# Design review: a minibinder for biotin carboxyl carrier protein

A methionine in an exposed loop, beside the lysine that carries biotin in this protein family, is the landmark of the site. The target is the biotin carboxyl carrier protein of acetyl-CoA carboxylase from Verrucomicrobiota, and the binder is an 88-residue helical minibinder. Every structure and effect on binding described here comes from computation, not experiment.

Target sequence: MKKNGLSVFEIEKEGFRLKIQRAVPDQTTASAPPAAPSSPKAAAIAAEPTRTPREAAETKPLLKDIVSPMVGTFYRAGSPEAGPFVDVGKTVNEDSVVCIIEAMKVMNEIKAETNGVIAEVVAENGKPVQFGQVLFRVR

Starting binder: SNFFEDDLDIDGEDLSREEVVRKVNRFQRRLNEGDLSDEEMIRMIERLLKLAKQFPNDKLLKRYIKNLEKNKKIIEERLKEERHEESQ

Co-folded model of the target and the binder:
Amino acid sequence: MKKNGLSVFEIEKEGFRLKIQRAVPDQTTASAPPAAPSSPKAAAIAAEPTRTPREAAETKPLLKDIVSPMVGTFYRAGSPEAGPFVDVGKTVNEDSVVCIIEAMKVMNEIKAETNGVIAEVVAENGKPVQFGQVLFRVR
Amino acid sequence: SNFFEDDLDIDGEDLSREEVVRKVNRFQRRLNEGDLSDEEMIRMIERLLKLAKQFPNDKLLKRYIKNLEKNKKIIEERLKEERHEESQ
């Protein structure tokens, strides 16, 4: 057997280890999360392509790009322990900090310089970015 | 060093915006990866500023310039601190 079972237990360390096994009250929360989505929901969504001529699909709110004004490494947070400055759904204004670009060993806070709601995080945390590369899209 | 021989100097100022952006991407990346001293970095930043300022009405390049000037200032402060320690 693999005894190192211990490590298994990282769990143990932090008290959050929670007895997975035990946690179940008999409740209906017995959710079977998994396949759940397999279903109707998806269909419902598909069904709603109300092809209504909102003709407009073209007139959906135009997305705006937040592009990198620098060349460097992209980070979504100011430190490893911090949460990201922004994520999808967050409202930003021109002065909102959205990420860090590290260049020349200097951390540069990048402001959105636009208003709206973050629709997509395009750049990847910890990856290099070029001048003009899209970092986020904003609705 | 080789970095100076790679001709970051712009001989004439007739570069297109695309050429400026390509040089910014290339040389800034080398700056980010290189083992240059703070003094050497400051000199290279000044050349990059001259390059980017060829397009003073470009919004994105103006942001680059502003950020690069801030970085230069931070590096200058590091260099000043280094000199203080050396005089002790």

At the start, binder residues Leu31, Met41, Ile45, Asn71 and Ile75 surround that methionine, target Met104, while binder Asn32 hydrogen-bonds to its backbone. Binder Leu60 and Tyr64 cover a second nonpolar patch, target Pro69 and Phe131. Below, residues belong to the binder unless marked as the target's. Each trial modifies the incumbent, the best design so far, and is judged against it.

Trial 1. R29L/L61M on the target: probable impairment. Arg29 grazes target Val71 and Gln130, whereas Leu29 reaches only the valine. Met61 rests on target Phe131, as Leu61 does. Losing a polar partner for the glutamine may be the cost, but such small contact changes leave the cause open.

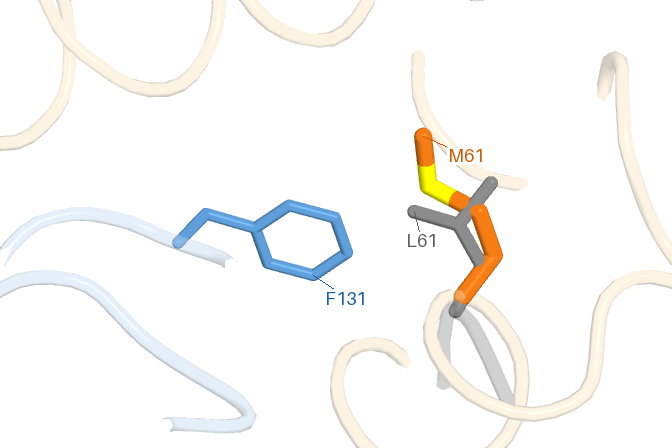
L61M beside target Phe131, with the old side chain gray, the new one orange and the target's residues blue. In every panel, a dashed line is a polar contact in that particular model; only those that persist from model to model count as bonds in the text.

Trial 2. N32L/N71Q vs. the incumbent: predicted to be far weaker. Asn32 hydrogen-bonds to the backbone of target Val71 and Met104, which a leucine side chain cannot do. The longer Gln71 stays on target Met104 but gives up Asn71's packing on target Val106 and hydrogen bond to target Asn108. Either set of losses could explain the drop.

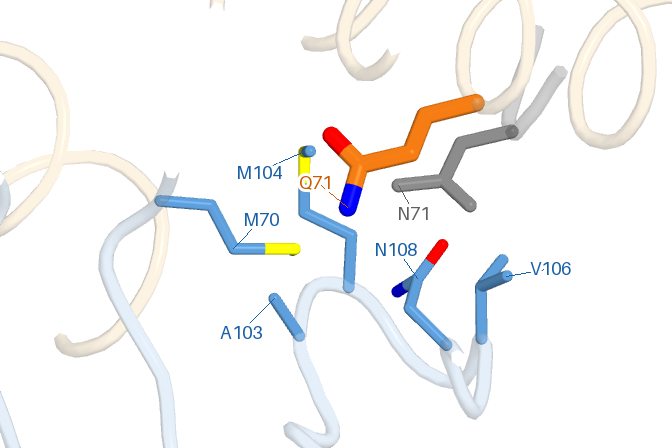
N71Q among target Met70, Ala103, Met104, Val106 and Asn108.

Trial 3. Relative to the incumbent, N32D/R63I is predicted to disfavor complex formation. Asp32 lacks the amide's hydrogen-bond donor and loses the bonds to the target backbone. Ile63 still lies against target Pro69 and Glu113, but without Arg63's salt bridge to that glutamate or its bond to the backbone of target Lys111. The two effects cannot be separated here.

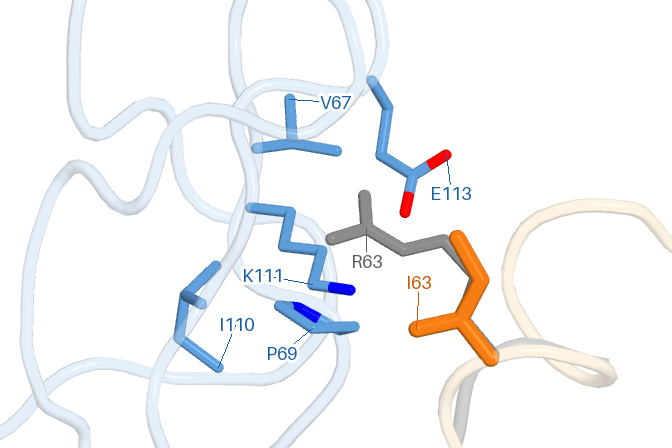
R63I near target Pro69, Lys111 and Glu113.

Trial 4. Here Q28G/N67H raises predicted binding. Asn67 contacts only target Met70, while His67 also reaches target Pro69, plausibly because a flat ring covers this nonpolar stretch better. Gly28 gives up most of Gln28's contact with target Val71. Both substitutions pass into the incumbent.

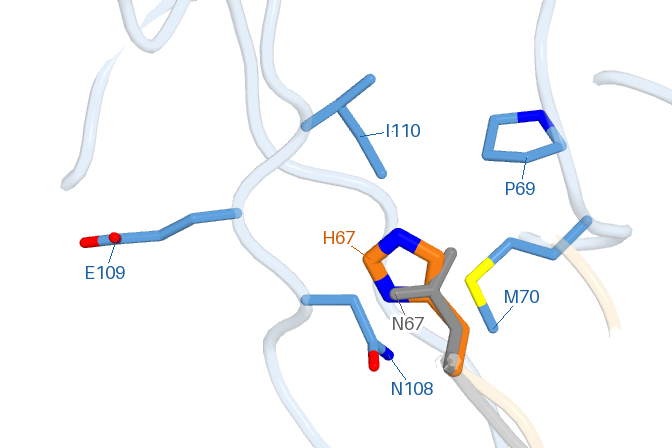
N67H near target Pro69, Met70 and Asn108.

Trial 5. L31A/L61Y against the target: unfavorable in the model. Ala31 still meets target Met104 and Tyr61 target Phe131, like the leucines they replace. However, Val21 leaves target Phe131, Asn71 leaves target Met104, and Asn25 loses a hydrogen bond to target Gln130. Shrinking one side chain while enlarging the other may unsettle both patches.

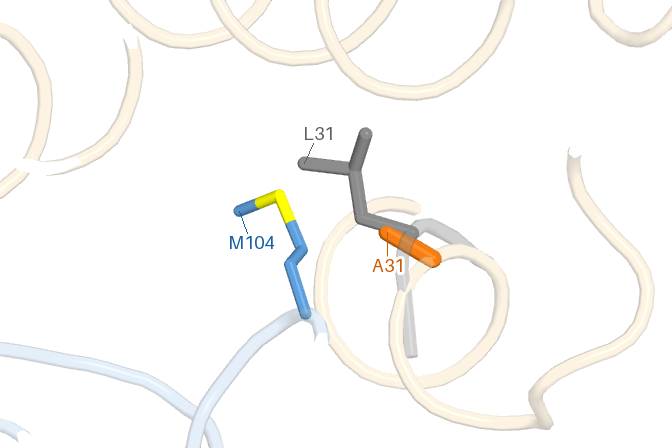
L31A beside target Met104.

Trial 6. A change is made to the binder: D38Y/K70R. The predicted outcome is an improvement. Position 38 has no lasting target contact either way, while Arg70, unlike Lys70, brushes target Val106, Met107 and Asn108. Elsewhere, Arg29 gains a hydrogen bond to target Gln130 and Arg78 one to the backbone of target Lys105, so the benefit may be indirect. Both substitutions join the incumbent.

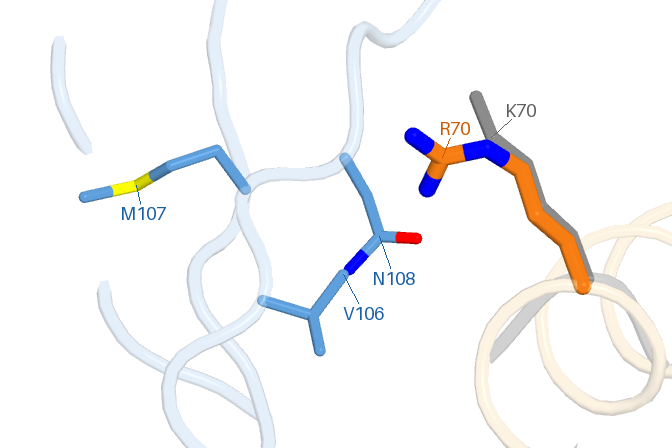
K70R alongside target Val106, Met107 and Asn108.

Trial 7. M41L/L68M on the target: probably a wash. Leu41 keeps Met41's contact with target Met104, and Met68 settles against that residue, which Leu68 only skims. Arg78 loses its hydrogen bond to the same residue's backbone, perhaps offsetting the added packing. The incumbent stays, as it does after any tie.

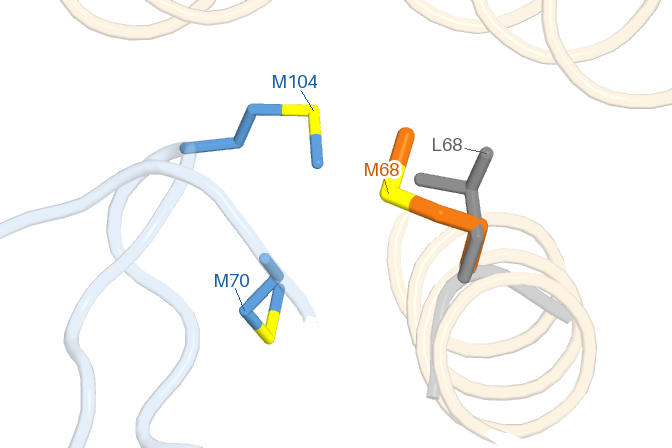
L68M near target Met70 and Met104, with the old binder laid onto the new pose.

Trial 8. E40I/I75N vs. the incumbent: computed to be equivalent. Position 40 stays off the interface. Asn75 turns Ile75's now faint contact with target Met104 into a backbone hydrogen bond, while Arg78 loses its own bond there. One donor seems to replace another, and extra packing by Met41 and Leu68 brings no net gain.

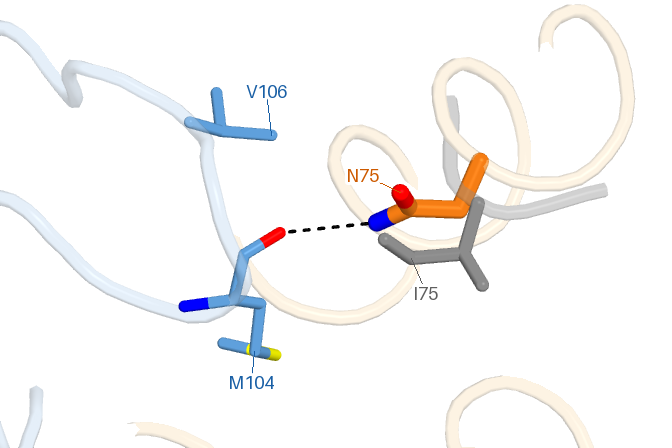
I75N beside target Met104 and Val106.

Trial 9. Relative to the incumbent, R63V/N71I seems to leave modelled complex formation unaffected. Val63 keeps only the packing on target Pro69. Ile71 holds target Met104 and Val106 but cannot hydrogen-bond to target Asn108, which Arg70 now does. That handover may compensate, and the Arg63 salt bridge looks dispensable.

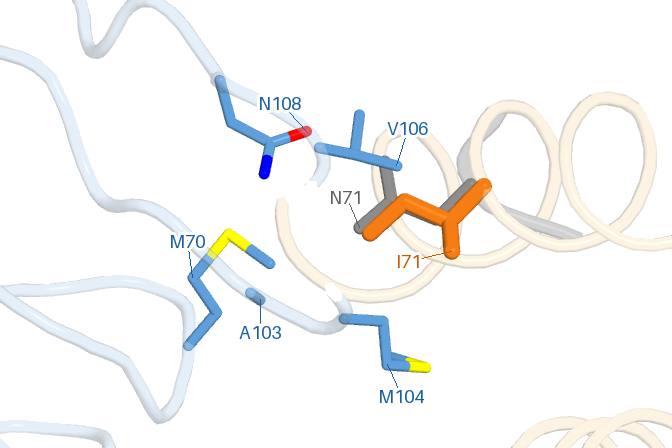
N71I among target Met70, Met104, Val106 and Asn108.

Trial 10. Here R63E/Y64F keeps predicted binding steady. Glu63 replaces the salt bridge with a like charge near target Glu113, which solvent may screen. Phe64 covers target Pro69, Met70 and Phe131 just as Tyr64 does, suggesting that the hydroxyl adds little.

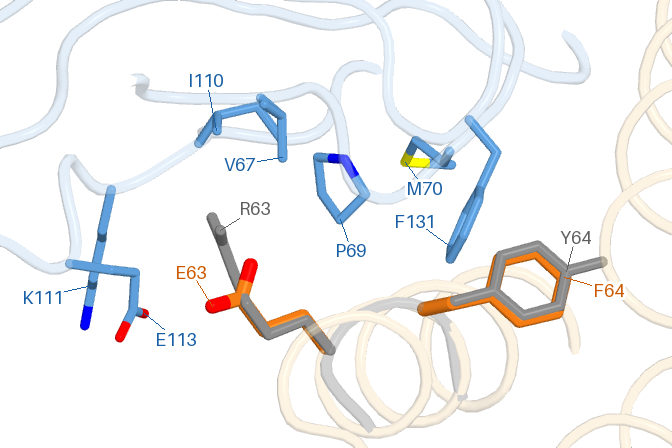
R63E/Y64F with target Pro69, Met70, Glu113 and Phe131.

Trial 11. R63K/I75Q against the target: no predicted effect. Lys63 retains the salt bridge to target Glu113 but drops arginine's contacts with target Pro69 and Lys111. Gln75 adds a hydrogen bond to the backbone of target Met104, and Arg70 one to target Asn108. As in trial 8, an amide at position 75 finds a partner without evident benefit.

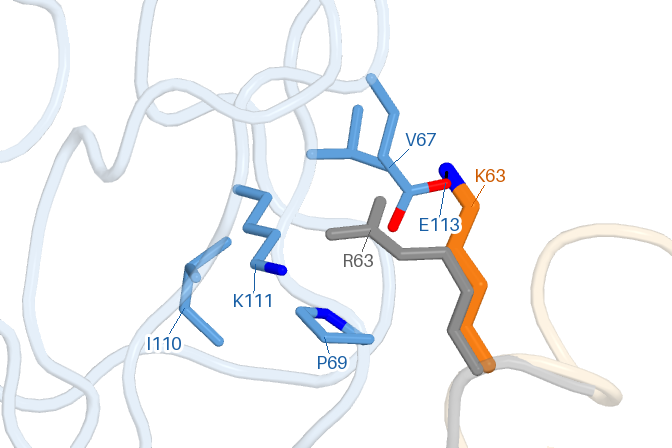
R63K near target Pro69, Lys111 and Glu113.

Trial 12. The binder receives V24K/H67N. The predicted outcome is a steep decline. Val24 sits on target Phe131, whereas Lys24 leaves it and merely grazes target Val71. Reverting to Asn67 gives up target Pro69, as does Tyr64, and both Arg29 and Arg78 lose hydrogen bonds. A charge beside the phenylalanine and poorer cover of the proline may both contribute.

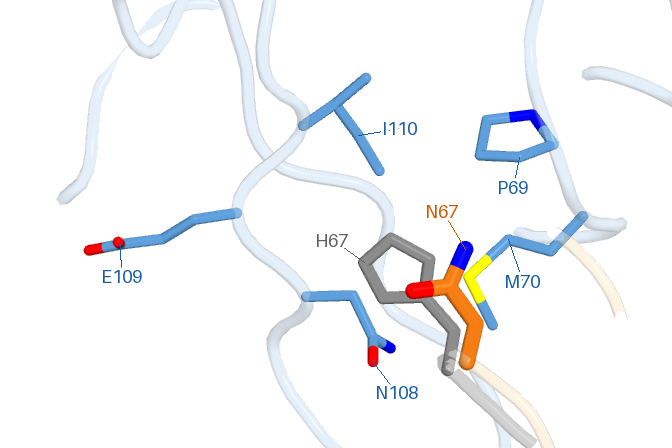
H67N near target Pro69, Met70 and Asn108.

Trial 13. R17W/Y64I on the target: probable severe impairment. Arg17 lightly touches target Phe131, while Trp17 lies against target Lys13, outside the main site. Ile64 keeps the same partners as Tyr64, so the contacts do not explain so large a loss. A branched side chain may fill the space less well than a ring, or the tryptophan may be responsible.

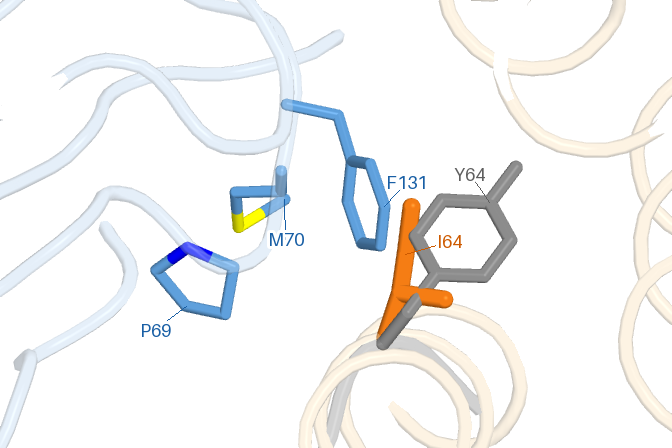
Y64I with target Pro69, Met70 and Phe131, the old binder laid onto the new pose.

Trial 14. L61W/R63Y vs. the incumbent: expected to be weaker. Trp61 remains on target Phe131, and Tyr63 keeps Arg63's contacts except the salt bridge. Arg29 and Arg78 lose their bonds to target Gln130 and Met104, respectively. Since trials 9 and 10 tolerate losing the bridge, added bulk is the likelier cause.

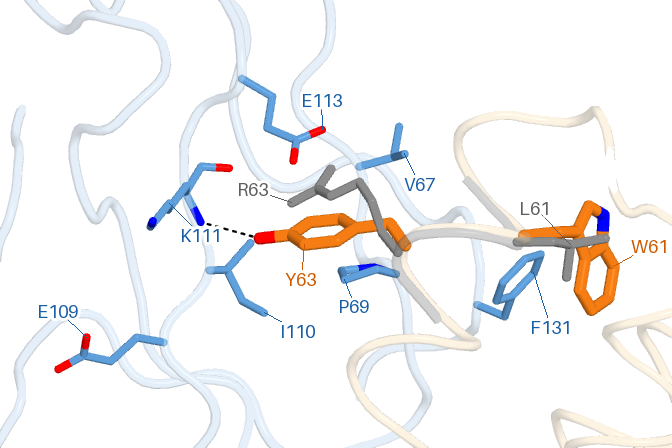
L61W/R63Y with target Pro69, Lys111, Glu113 and Phe131.

Trial 15. Relative to the incumbent, R29M/Y64K is predicted to strongly disfavor complex formation. The variant cannot be placed reliably on the target, so its contacts are unknown. Methionine cannot reproduce Arg29's hydrogen bond to target Gln130, and lysine would bring a charge into the nonpolar patch under Tyr64. Either could plausibly disrupt the interface.

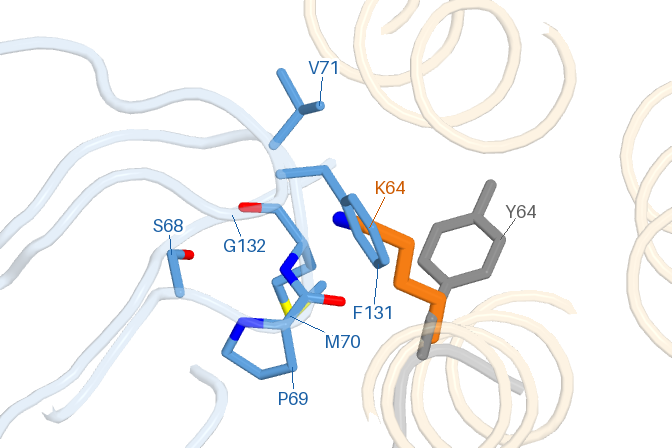
Y64K near target Pro69, Met70 and Phe131, with the variant laid onto the earlier design's pose.

Trial 16. Here G28Q/Q54R keeps computed binding steady. Gln28 regains its packing on target Val71, and position 54 stays clear of the target. His67 gains a hydrogen bond to target Asn108, while Val24, Arg29 and Arg78 lose contacts. Because undoing Gly28 has no evident cost, His67 probably accounts for the gain in trial 4.

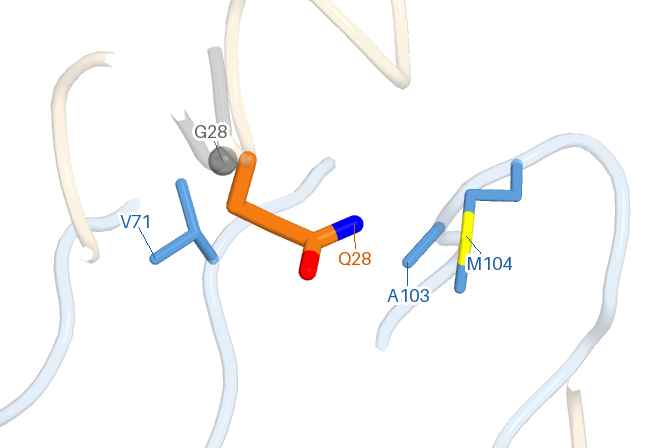
G28Q near target Val71, Ala103 and Met104.

Trial 17. V24Y/N71Y against the target: highly unfavorable in the model. Tyr71 keeps Asn71's partners and adds target Met70 and Ala103, but Tyr24 abandons target Phe131, and Arg29 and Arg78 lose their hydrogen bonds. The large rings may push the binder out of position. Both variants that replace Val24 fare very poorly, though neither isolates it.

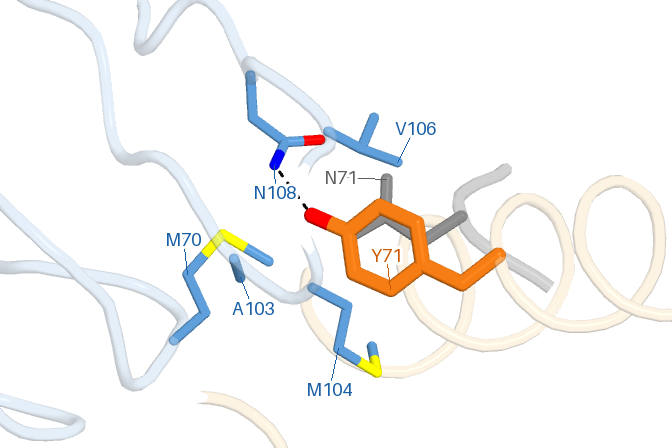
N71Y among target Met70, Ala103, Met104, Val106 and Asn108.

Trial 18. A change is made to the binder: L61M/R70N. Predicted binding is unchanged. Met61 preserves the packing on target Phe131, Asn70 loses Arg70's light contacts, and Asn25 gains a bond to target Gln130. Arg70 thus looks replaceable, and the tolerance of Met61 points toward R29L as the liability in trial 1.

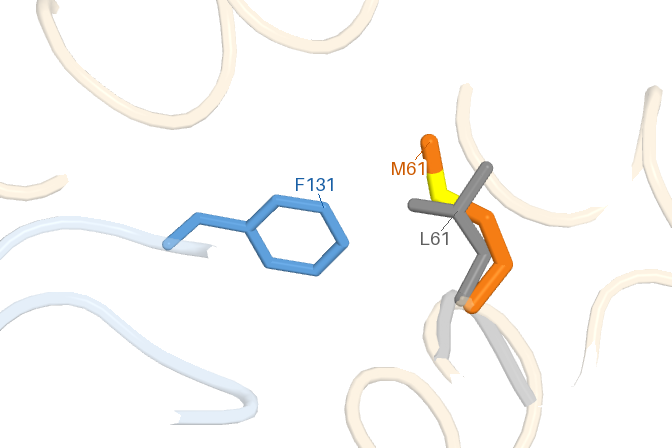
L61M beside target Phe131.

The best design overall is the incumbent from trial 6, carrying Q28G/D38Y/N67H/K70R. It is predicted to bind better than the starting binder, and its interface is modelled with confidence.

Final binder: SNFFEDDLDIDGEDLSREEVVRKVNRFGRRLNEGDLSYEEMIRMIERLLKLAKQFPNDKLLKRYIKHLERNKKIIEERLKEERHEESQ

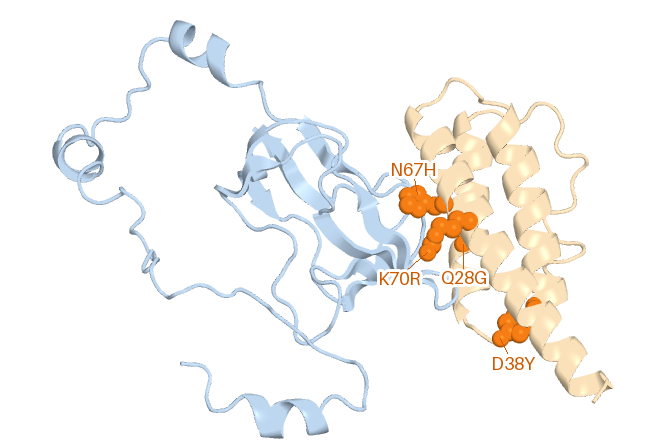
The whole final complex, with the target pale blue, the binder pale orange and side chains that differ from the start as orange spheres.

The predictions favor a binder that covers two nonpolar patches with closely fitting side chains. Over target Pro69, Met70 and Phe131, they favor tyrosine or phenylalanine at 64, histidine at 67, a compact valine at 24, and leucine or methionine at 61. Around target Met104, they favor nonpolar packing from positions 31, 41 and the unvaried 45, with Asn32 and Arg78 bonding to the target backbone. Arg29 supplies a polar partner for target Gln130.

Positions 28, 63, 70 and 75 appear more permissive, and 71 accepts isoleucine as well as asparagine. The predictions argue against charge or bulk at 24, large rings at 61, longer side chains at 71, shrinking Leu31, and removing Arg29, the Asn32 amide or the ring at 64. Because every trial pairs two substitutions, each of these preferences remains an inference.